# Substitutions in a minibinder against Hamiltosporidium guanylate kinase

The starting design was a 67-residue minibinder that faced its target, guanylate kinase from Hamiltosporidium, with four β-strands and their connecting loops.

Target sequence: MYVVISGPSGSGKSSVIKLLMANNTNIKFSISYTTRQKRCEEKENIDYHFVSKETFLEMVKQKRFVEYTLYNDNYYGTPFCEEHENEIIIFDLDRNGVKSLMNSGVKCLFIYIHCDVENLKERLYKRLGNSISQENLNDIEKRISRIEKDLEVFRKEDYDLVVENSDLYQTYKTVEEFILNK

Starting binder sequence: EEFEYFEVSRKGRYYLVIFMENKDGDKIIFIFREDEDGDFEFQRKYDADELEKFTEEEAEKALEELQ

This is the structural model for those sequences.
Amino acid sequence: MYVVISGPSGSGKSSVIKLLMANNTNIKFSISYTTRQKRCEEKENIDYHFVSKETFLEMVKQKRFVEYTLYNDNYYGTPFCEEHENEIIIFDLDRNGVKSLMNSGVKCLFIYIHCDVENLKERLYKRLGNSISQENLNDIEKRISRIEKDLEVFRKEDYDLVVENSDLYQTYKTVEEFILNK
Amino acid sequence: EEFEYFEVSRKGRYYLVIFMENKDGDKIIFIFREDEDGDFEFQRKYDADELEKFTEEEAEKALEELQ
């Protein structure tokens, strides 16, 4: 079974995915391909499948990617995965990837983790405490602006589950129960 | 099952340190670092089977071991 987990920056979706995998051995994560060089702290076939540009473009011709993009002269692609019985494959995709999977006809659950923007604002301003500067305020406003832009393109009808992440544990348990009851 | 977490700052960076006891009884600590865009990027997983109680002090200790 495929499961797509989407959400804006700061939604906590990466944390939710890691918690799901830690408590469920049948839950796997789809590892992306990239053409950028592996960093020394990264592990082959764990962080990415590191491939040449030639290999990547051949995979594109073979329609092996759910989605792919070009960023800073490097390609990134999320592959289709072979499903095994009782396995759950998690994809972390943006709106374009969600749309691509919807159009592919592959059976999939679509989950959106919504950011609690007011809660995030409160935490970010609290972190400043007495160290308020114009640079710090600008950084916070940039983060909020990006989240609000992501929320503008969000369409509730595209998802089987929408969860607002105001409490990480409750969000993780809600998503887990939804996935395991399907 | 037990779950607790703390947001910890260190050297100008913000971290999310999560403690989880899974349904098999394994105790795990996850560390995430906040990036420039405000996303939390996975850093490390530790076995925490010897830990009796997860406090903010224990979260800070786990973060020190990341270095």

All structures and binding outcomes described here were computed rather than measured.

One part of the interface was largely hydrophobic. The binder's Phe3, Ile18, Met20, Phe30, Phe32 and Phe42 lay against a helical surface of the target that included Ser15, Lys18, Leu19, Ala22, Leu168, Tyr169 and Tyr172. At its edge, binder Asn22 and Lys23 made hydrogen bonds around target Ala22 to Asn24.

The other part was polar. The binder's Glu7, Glu34 and Asp37 formed salt bridges among target Arg127, Arg143 and Arg146, while binder Asp39 reached the target loop containing Ser9 and Gly10. Each trial was made on the working design, the best sequence up to that point, and was compared with it.

## Trial 1: F3R + E34N

Predicted affinity was lower with F3R + E34N, and the starting design was kept. In the binder's first strand, Phe3 had rested on target Leu19, Leu168 and Tyr169. In the third, Glu34 had paired with target Arg127 and Arg143. The variant could not be placed with confidence, so its contacts were unknown. Either a charge on a hydrophobic patch or the loss of an acid between two arginines could have been costly.

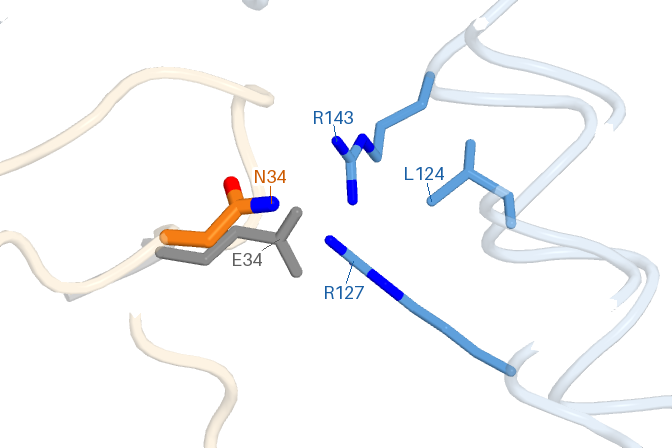
E34N near target Leu124, Arg127 and Arg143, with the variant laid onto the earlier pose, the old side chain in gray, the new one in orange and target residues in blue. These views use one predicted model apiece and draw its polar contacts as dashes; only those that persist from model to model count as bonds in the text.

## Trial 2: E1Q

Predicted affinity was higher with E1Q, which was carried forward. At the binder's N-terminus, Glu1 had formed a salt bridge with target Lys173, whereas the neutral Gln1 made no lasting contact. The contacts did not explain the gain, although exposed salt bridges on flexible chain ends often contribute little.

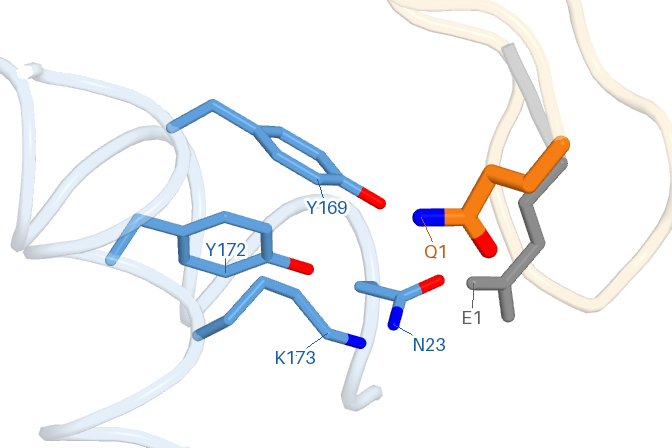
E1Q with target Asn23, Tyr169, Tyr172 and Lys173.

## Trial 3: D39E

D39E left predicted affinity about the same and was not adopted. Asp39, in the binder's fourth strand, had lain against target Ser9 and hydrogen-bonded to it and to the backbone of Gly10. The longer Glu39 still lay against Ser9 but made neither bond. Those particular bonds therefore appeared dispensable, at least while the side chain remained acidic.

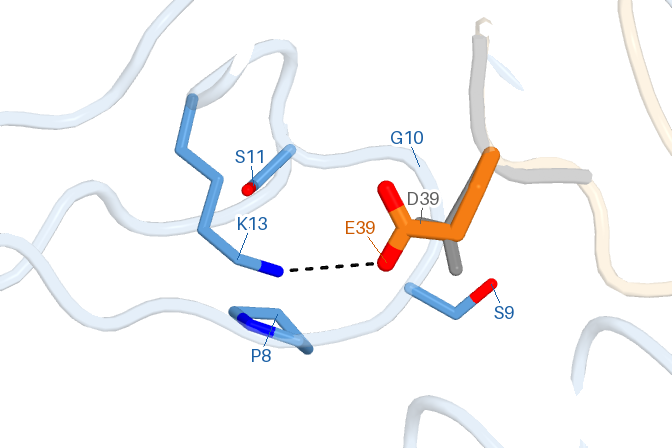
D39E with target Pro8, Ser9, Gly10, Ser11 and Lys13.

## Trial 4: I18M

Predicted affinity decreased sharply with I18M, so the working design kept Ile18. This residue of the second strand packed against target Leu168, and the methionine variant had no reliable binding pose. Both side chains are hydrophobic, but isoleucine is compact and branched at the β-carbon, which suits a strand. The longer, more flexible methionine may have fitted the site poorly.

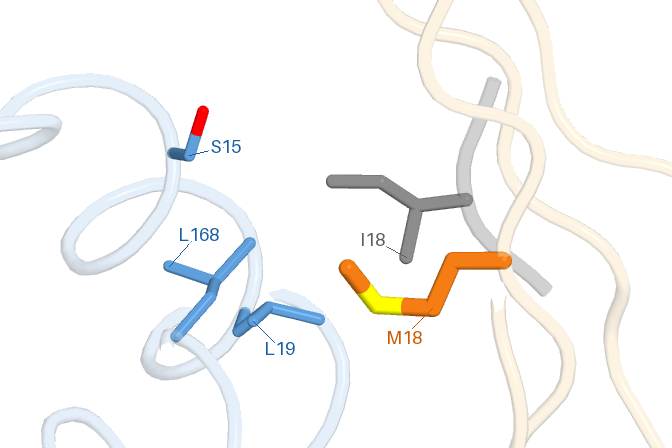
I18M with target Ser15, Leu19 and Leu168.

## Trial 5: G38S + D39L

The pair G38S + D39L was far inferior by the score and was discarded. Binder Gly38 had only grazed target Ser9, Gly10 and Arg143, while Asp39 supplied the hydrogen bonds to the Ser9 loop. How the variant would sit was uncertain. Leucine offers a polar loop neither charge nor side-chain hydrogen bonds, and serine may have restricted a backbone that needed glycine's freedom. The two effects could not be separated.

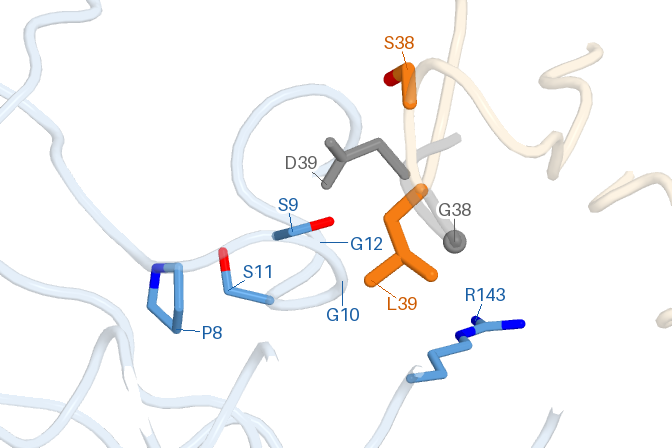
G38S + D39L laid onto the earlier pose, with target Pro8 through Gly12 and Arg143.

## Trial 6: D39Q

With D39Q, predicted affinity was lower, and Asp39 was retained. Gln39 lay against target Gly10 without the aspartate's hydrogen bonds. Elsewhere, binder Glu34 gained a salt bridge to target Arg123, and binder Phe3 lost contact with target Leu168. Glutamine is nearly the same size as the glutamate tolerated in trial 3, which suggested that negative charge mattered more here than length.

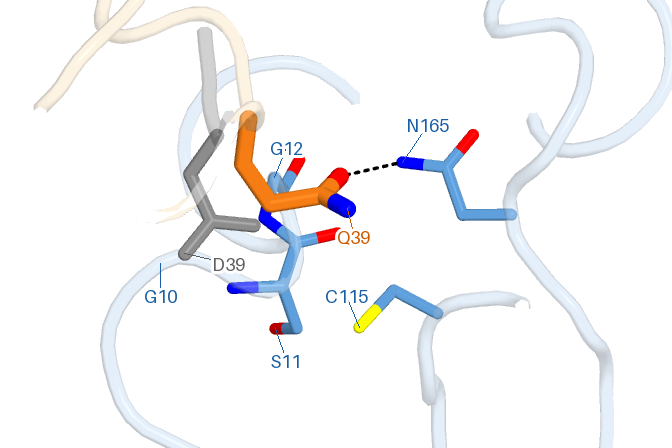
D39Q with target Gly10, Ser11, Gly12, Cys115 and Asn165, the old binder laid onto the new pose.

## Trial 7: F32Y

F32Y brought a large decrease in predicted affinity and was rejected. In the working design, Phe32 of the third strand sat against target Ser14, Ser15 and Lys18. The tyrosine variant yielded no trustworthy pose. As the only addition was a hydroxyl group, the ring tip probably occupied a space with no room for it, or no suitable hydrogen-bond partner.

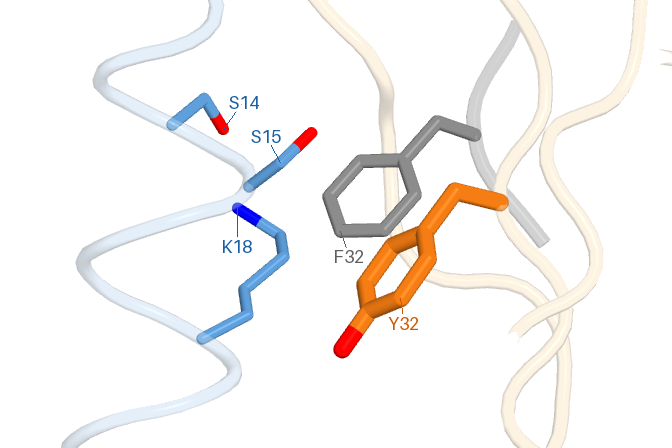
F32Y with target Ser14, Ser15 and Lys18.

## Trial 8: I18L

Predicted affinity was much lower with I18L, and the working design was unchanged. The contact between binder Ile18 and target Leu168 again gave way to an uncertain pose. Leucine has the same volume as isoleucine but branches one carbon farther out. Together with trial 4, this suggested that the position depended on isoleucine's shape or strand preference, beyond hydrophobicity alone.

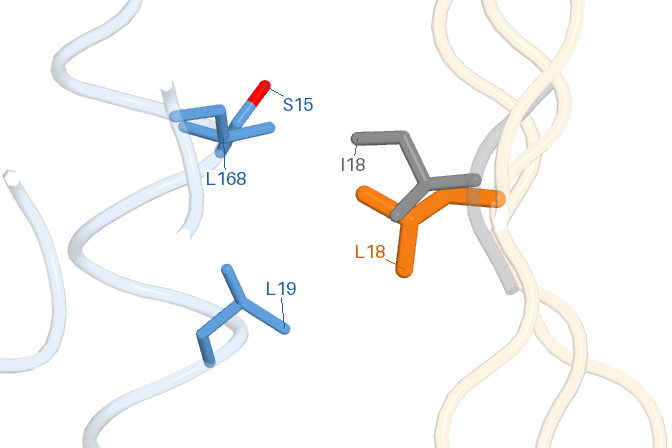
I18L with target Ser15, Leu19 and Leu168.

## Trial 9: Y14L + D37K

Y14L + D37K decreased predicted affinity greatly, and neither substitution was kept. Tyr14, in the binder's second strand, had lain against target Arg127. The binder's loop residue Asp37 had made a salt bridge with target Arg146 and a backbone hydrogen bond to Ser9. No dependable pose emerged for the variant. Losing an aromatic face beside one arginine and reversing the charge beside another were both plausible causes.

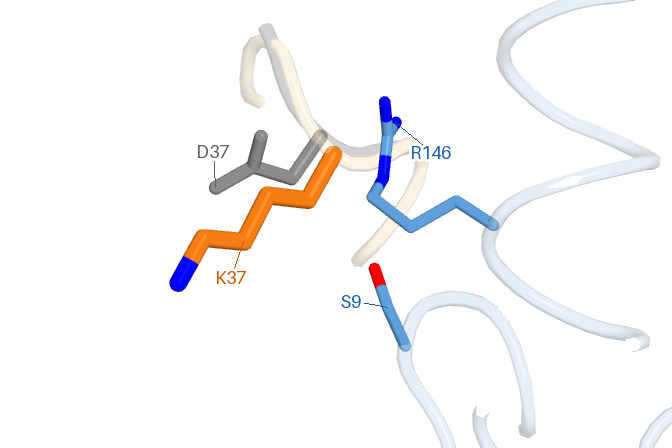
D37K laid onto the earlier pose, with target Ser9 and Arg146.

## Trial 10: F30L + E36A

The variant F30L + E36A was roughly equivalent by the score and was not carried forward. Phe30, in the third strand, had covered target Lys18, Leu19 and Ala22, whereas the smaller Leu30 only brushed the last two. In the binder's loop, Glu36 had scarcely reached target Arg146, and Ala36 made a backbone hydrogen bond to Arg143. Binder Ile18 also gained contact with target Leu19, while binder Met20 lost target Tyr172. These gains and losses may have cancelled.

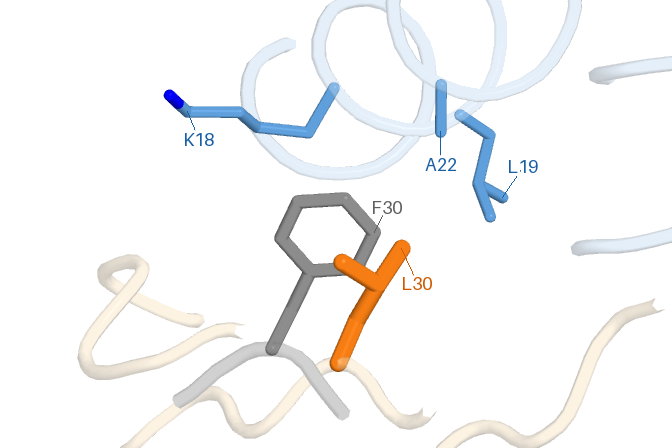
F30L with target Lys18, Leu19 and Ala22.

## Trial 11: K45E

Predicted affinity increased greatly with K45E, which joined E1Q in the working design. Neither Lys45 nor Glu45, in the binder's fourth strand, touched the target consistently, so direct contacts did not account for the result. One possibility was longer-range electrostatics, since an acid would be more compatible than a lysine with the nearby target Lys18. An effect on the binder's own fold was also possible.

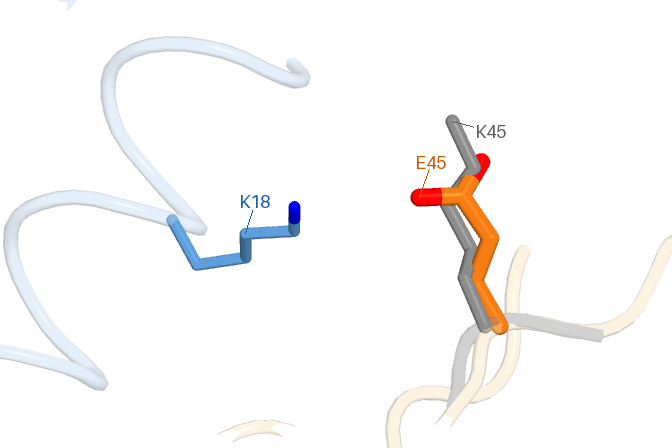
K45E with target Lys18.

## Trial 12: L16V + F42Y

L16V + F42Y gave a much lower predicted affinity and was set aside. Leu16, in the second strand, had lightly touched target Ser15 and Leu168, and the shorter Val16 made no persistent contact. In the fourth strand, Tyr42 rested on target Lys18 just as Phe42 had. These small differences did not readily explain so large a loss, and neither substitution was tested alone.

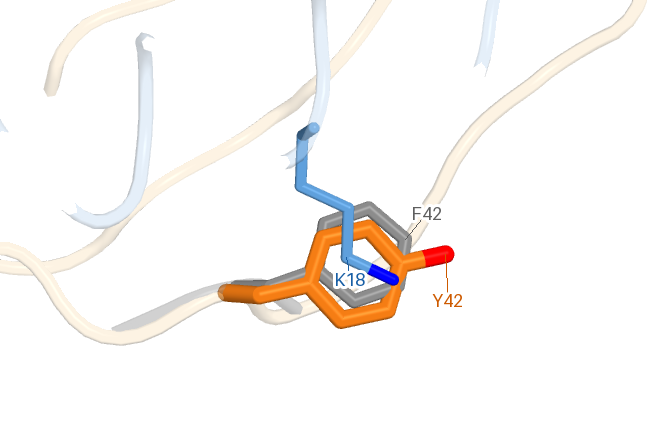
F42Y with target Lys18.

## Trial 13: D37E

Predicted affinity was essentially unchanged by D37E, so Asp37 stayed. In the working design at this stage, that binder residue only skimmed target Ser9, Arg143 and Arg146. Glu37 made backbone hydrogen bonds to Ser9 and Arg146, and its neighbor Gly38 gained one to Arg143. The loop seemed to accept either acid, and the additional bonds brought no evident benefit.

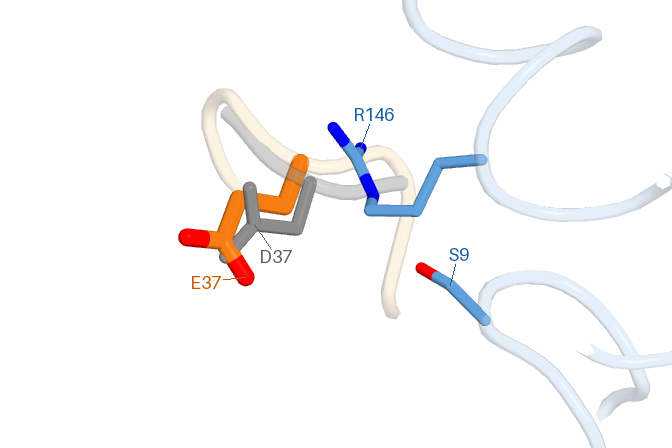
D37E with target Ser9 and Arg146.

## Trial 14: Y5N + E41K

Y5N + E41K was superior by the score, and both substitutions entered the working design. Tyr5, in the first strand, had packed against target Leu168, which Asn5 only grazed. In the fourth strand, Glu41 had lacked a steady partner, while Lys41 came just within reach of target Asp47. New backbone hydrogen bonds linked binder Gly38 to target Arg143 and binder Gln43 to target Lys43. A better charge match or a small adjustment of the fourth strand may have helped, but neither substitution could be credited individually.

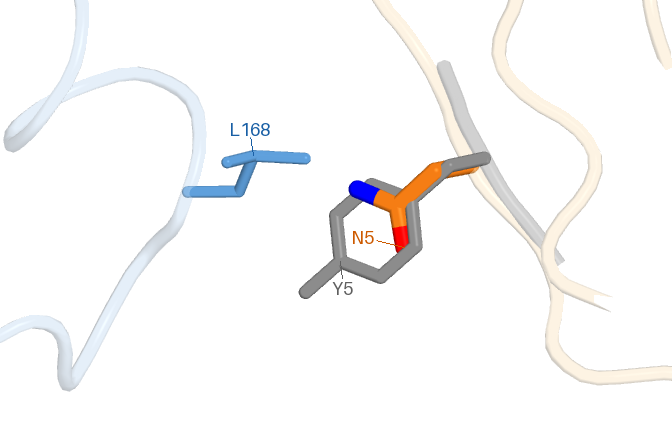
Y5N with target Leu168.

## Trial 15: N22K

Predicted affinity decreased steeply with N22K, and the substitution was dropped. Asn22, in the binder's second strand, had hydrogen-bonded to the backbone of target Ala22 and lain against target Asn23. The lysine variant's placement was unreliable. A short amide is well suited to meeting exposed backbone near a helix end, and the long, charged lysine probably could not reproduce that geometry.

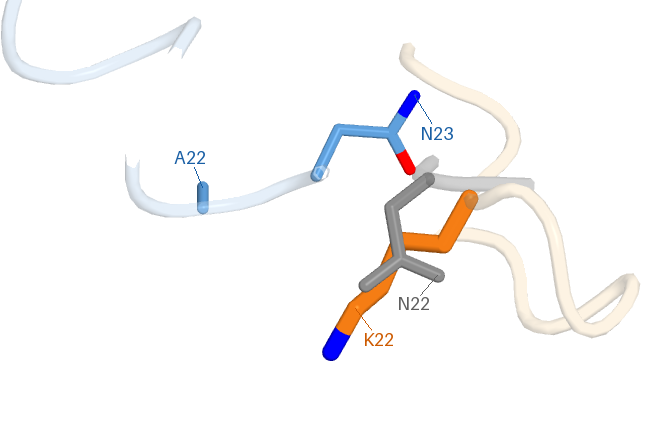
N22K with target Ala22 and Asn23.

## The final design

The best design overall came from trial 14 and carried E1Q + Y5N + E41K + K45E. Its predicted affinity was much higher than that of the starting design, and its interface was modelled with confidence.

Final binder sequence: QEFENFEVSRKGRYYLVIFMENKDGDKIIFIFREDEDGDFKFQREYDADELEKFTEEEAEKALEELQ

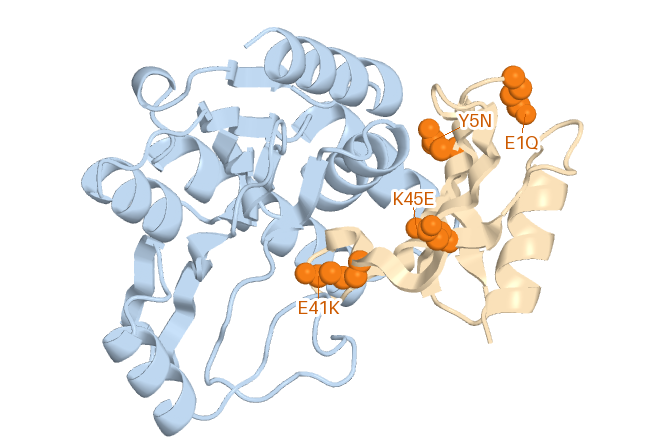
The final complex, with the target in pale blue, the binder in pale orange and the side chains that differ from the start as orange spheres.

## What the predictions favored

The predictions favored a closely fitted hydrophobic face on the target's helices, with binder Phe3, Ile18, Met20 and Phe30 covering the surface around target Leu19 and Leu168, and binder Phe32 and Phe42 against target Lys18. Position 18 called for isoleucine over leucine or methionine, and position 32 for phenylalanine over tyrosine. At the edge, binder Asn22 was preferred to lysine beside target Ala22.

On the polar side, the favored design placed Glu7, Glu34 and Tyr14 against the target's cluster of Arg123, Arg127 and Arg143, although these binder residues were never varied alone. Either acid served at binder positions 37 and 39, near target Ser9. The predictions argued against removing the charge at 39 and, less certainly, against positive residues at 3 and 37.

The gains came from the periphery, most clearly from glutamate at binder position 45. Because improved variants also lost acids at positions 1 and 41, the placement of charge appeared to matter more than its total.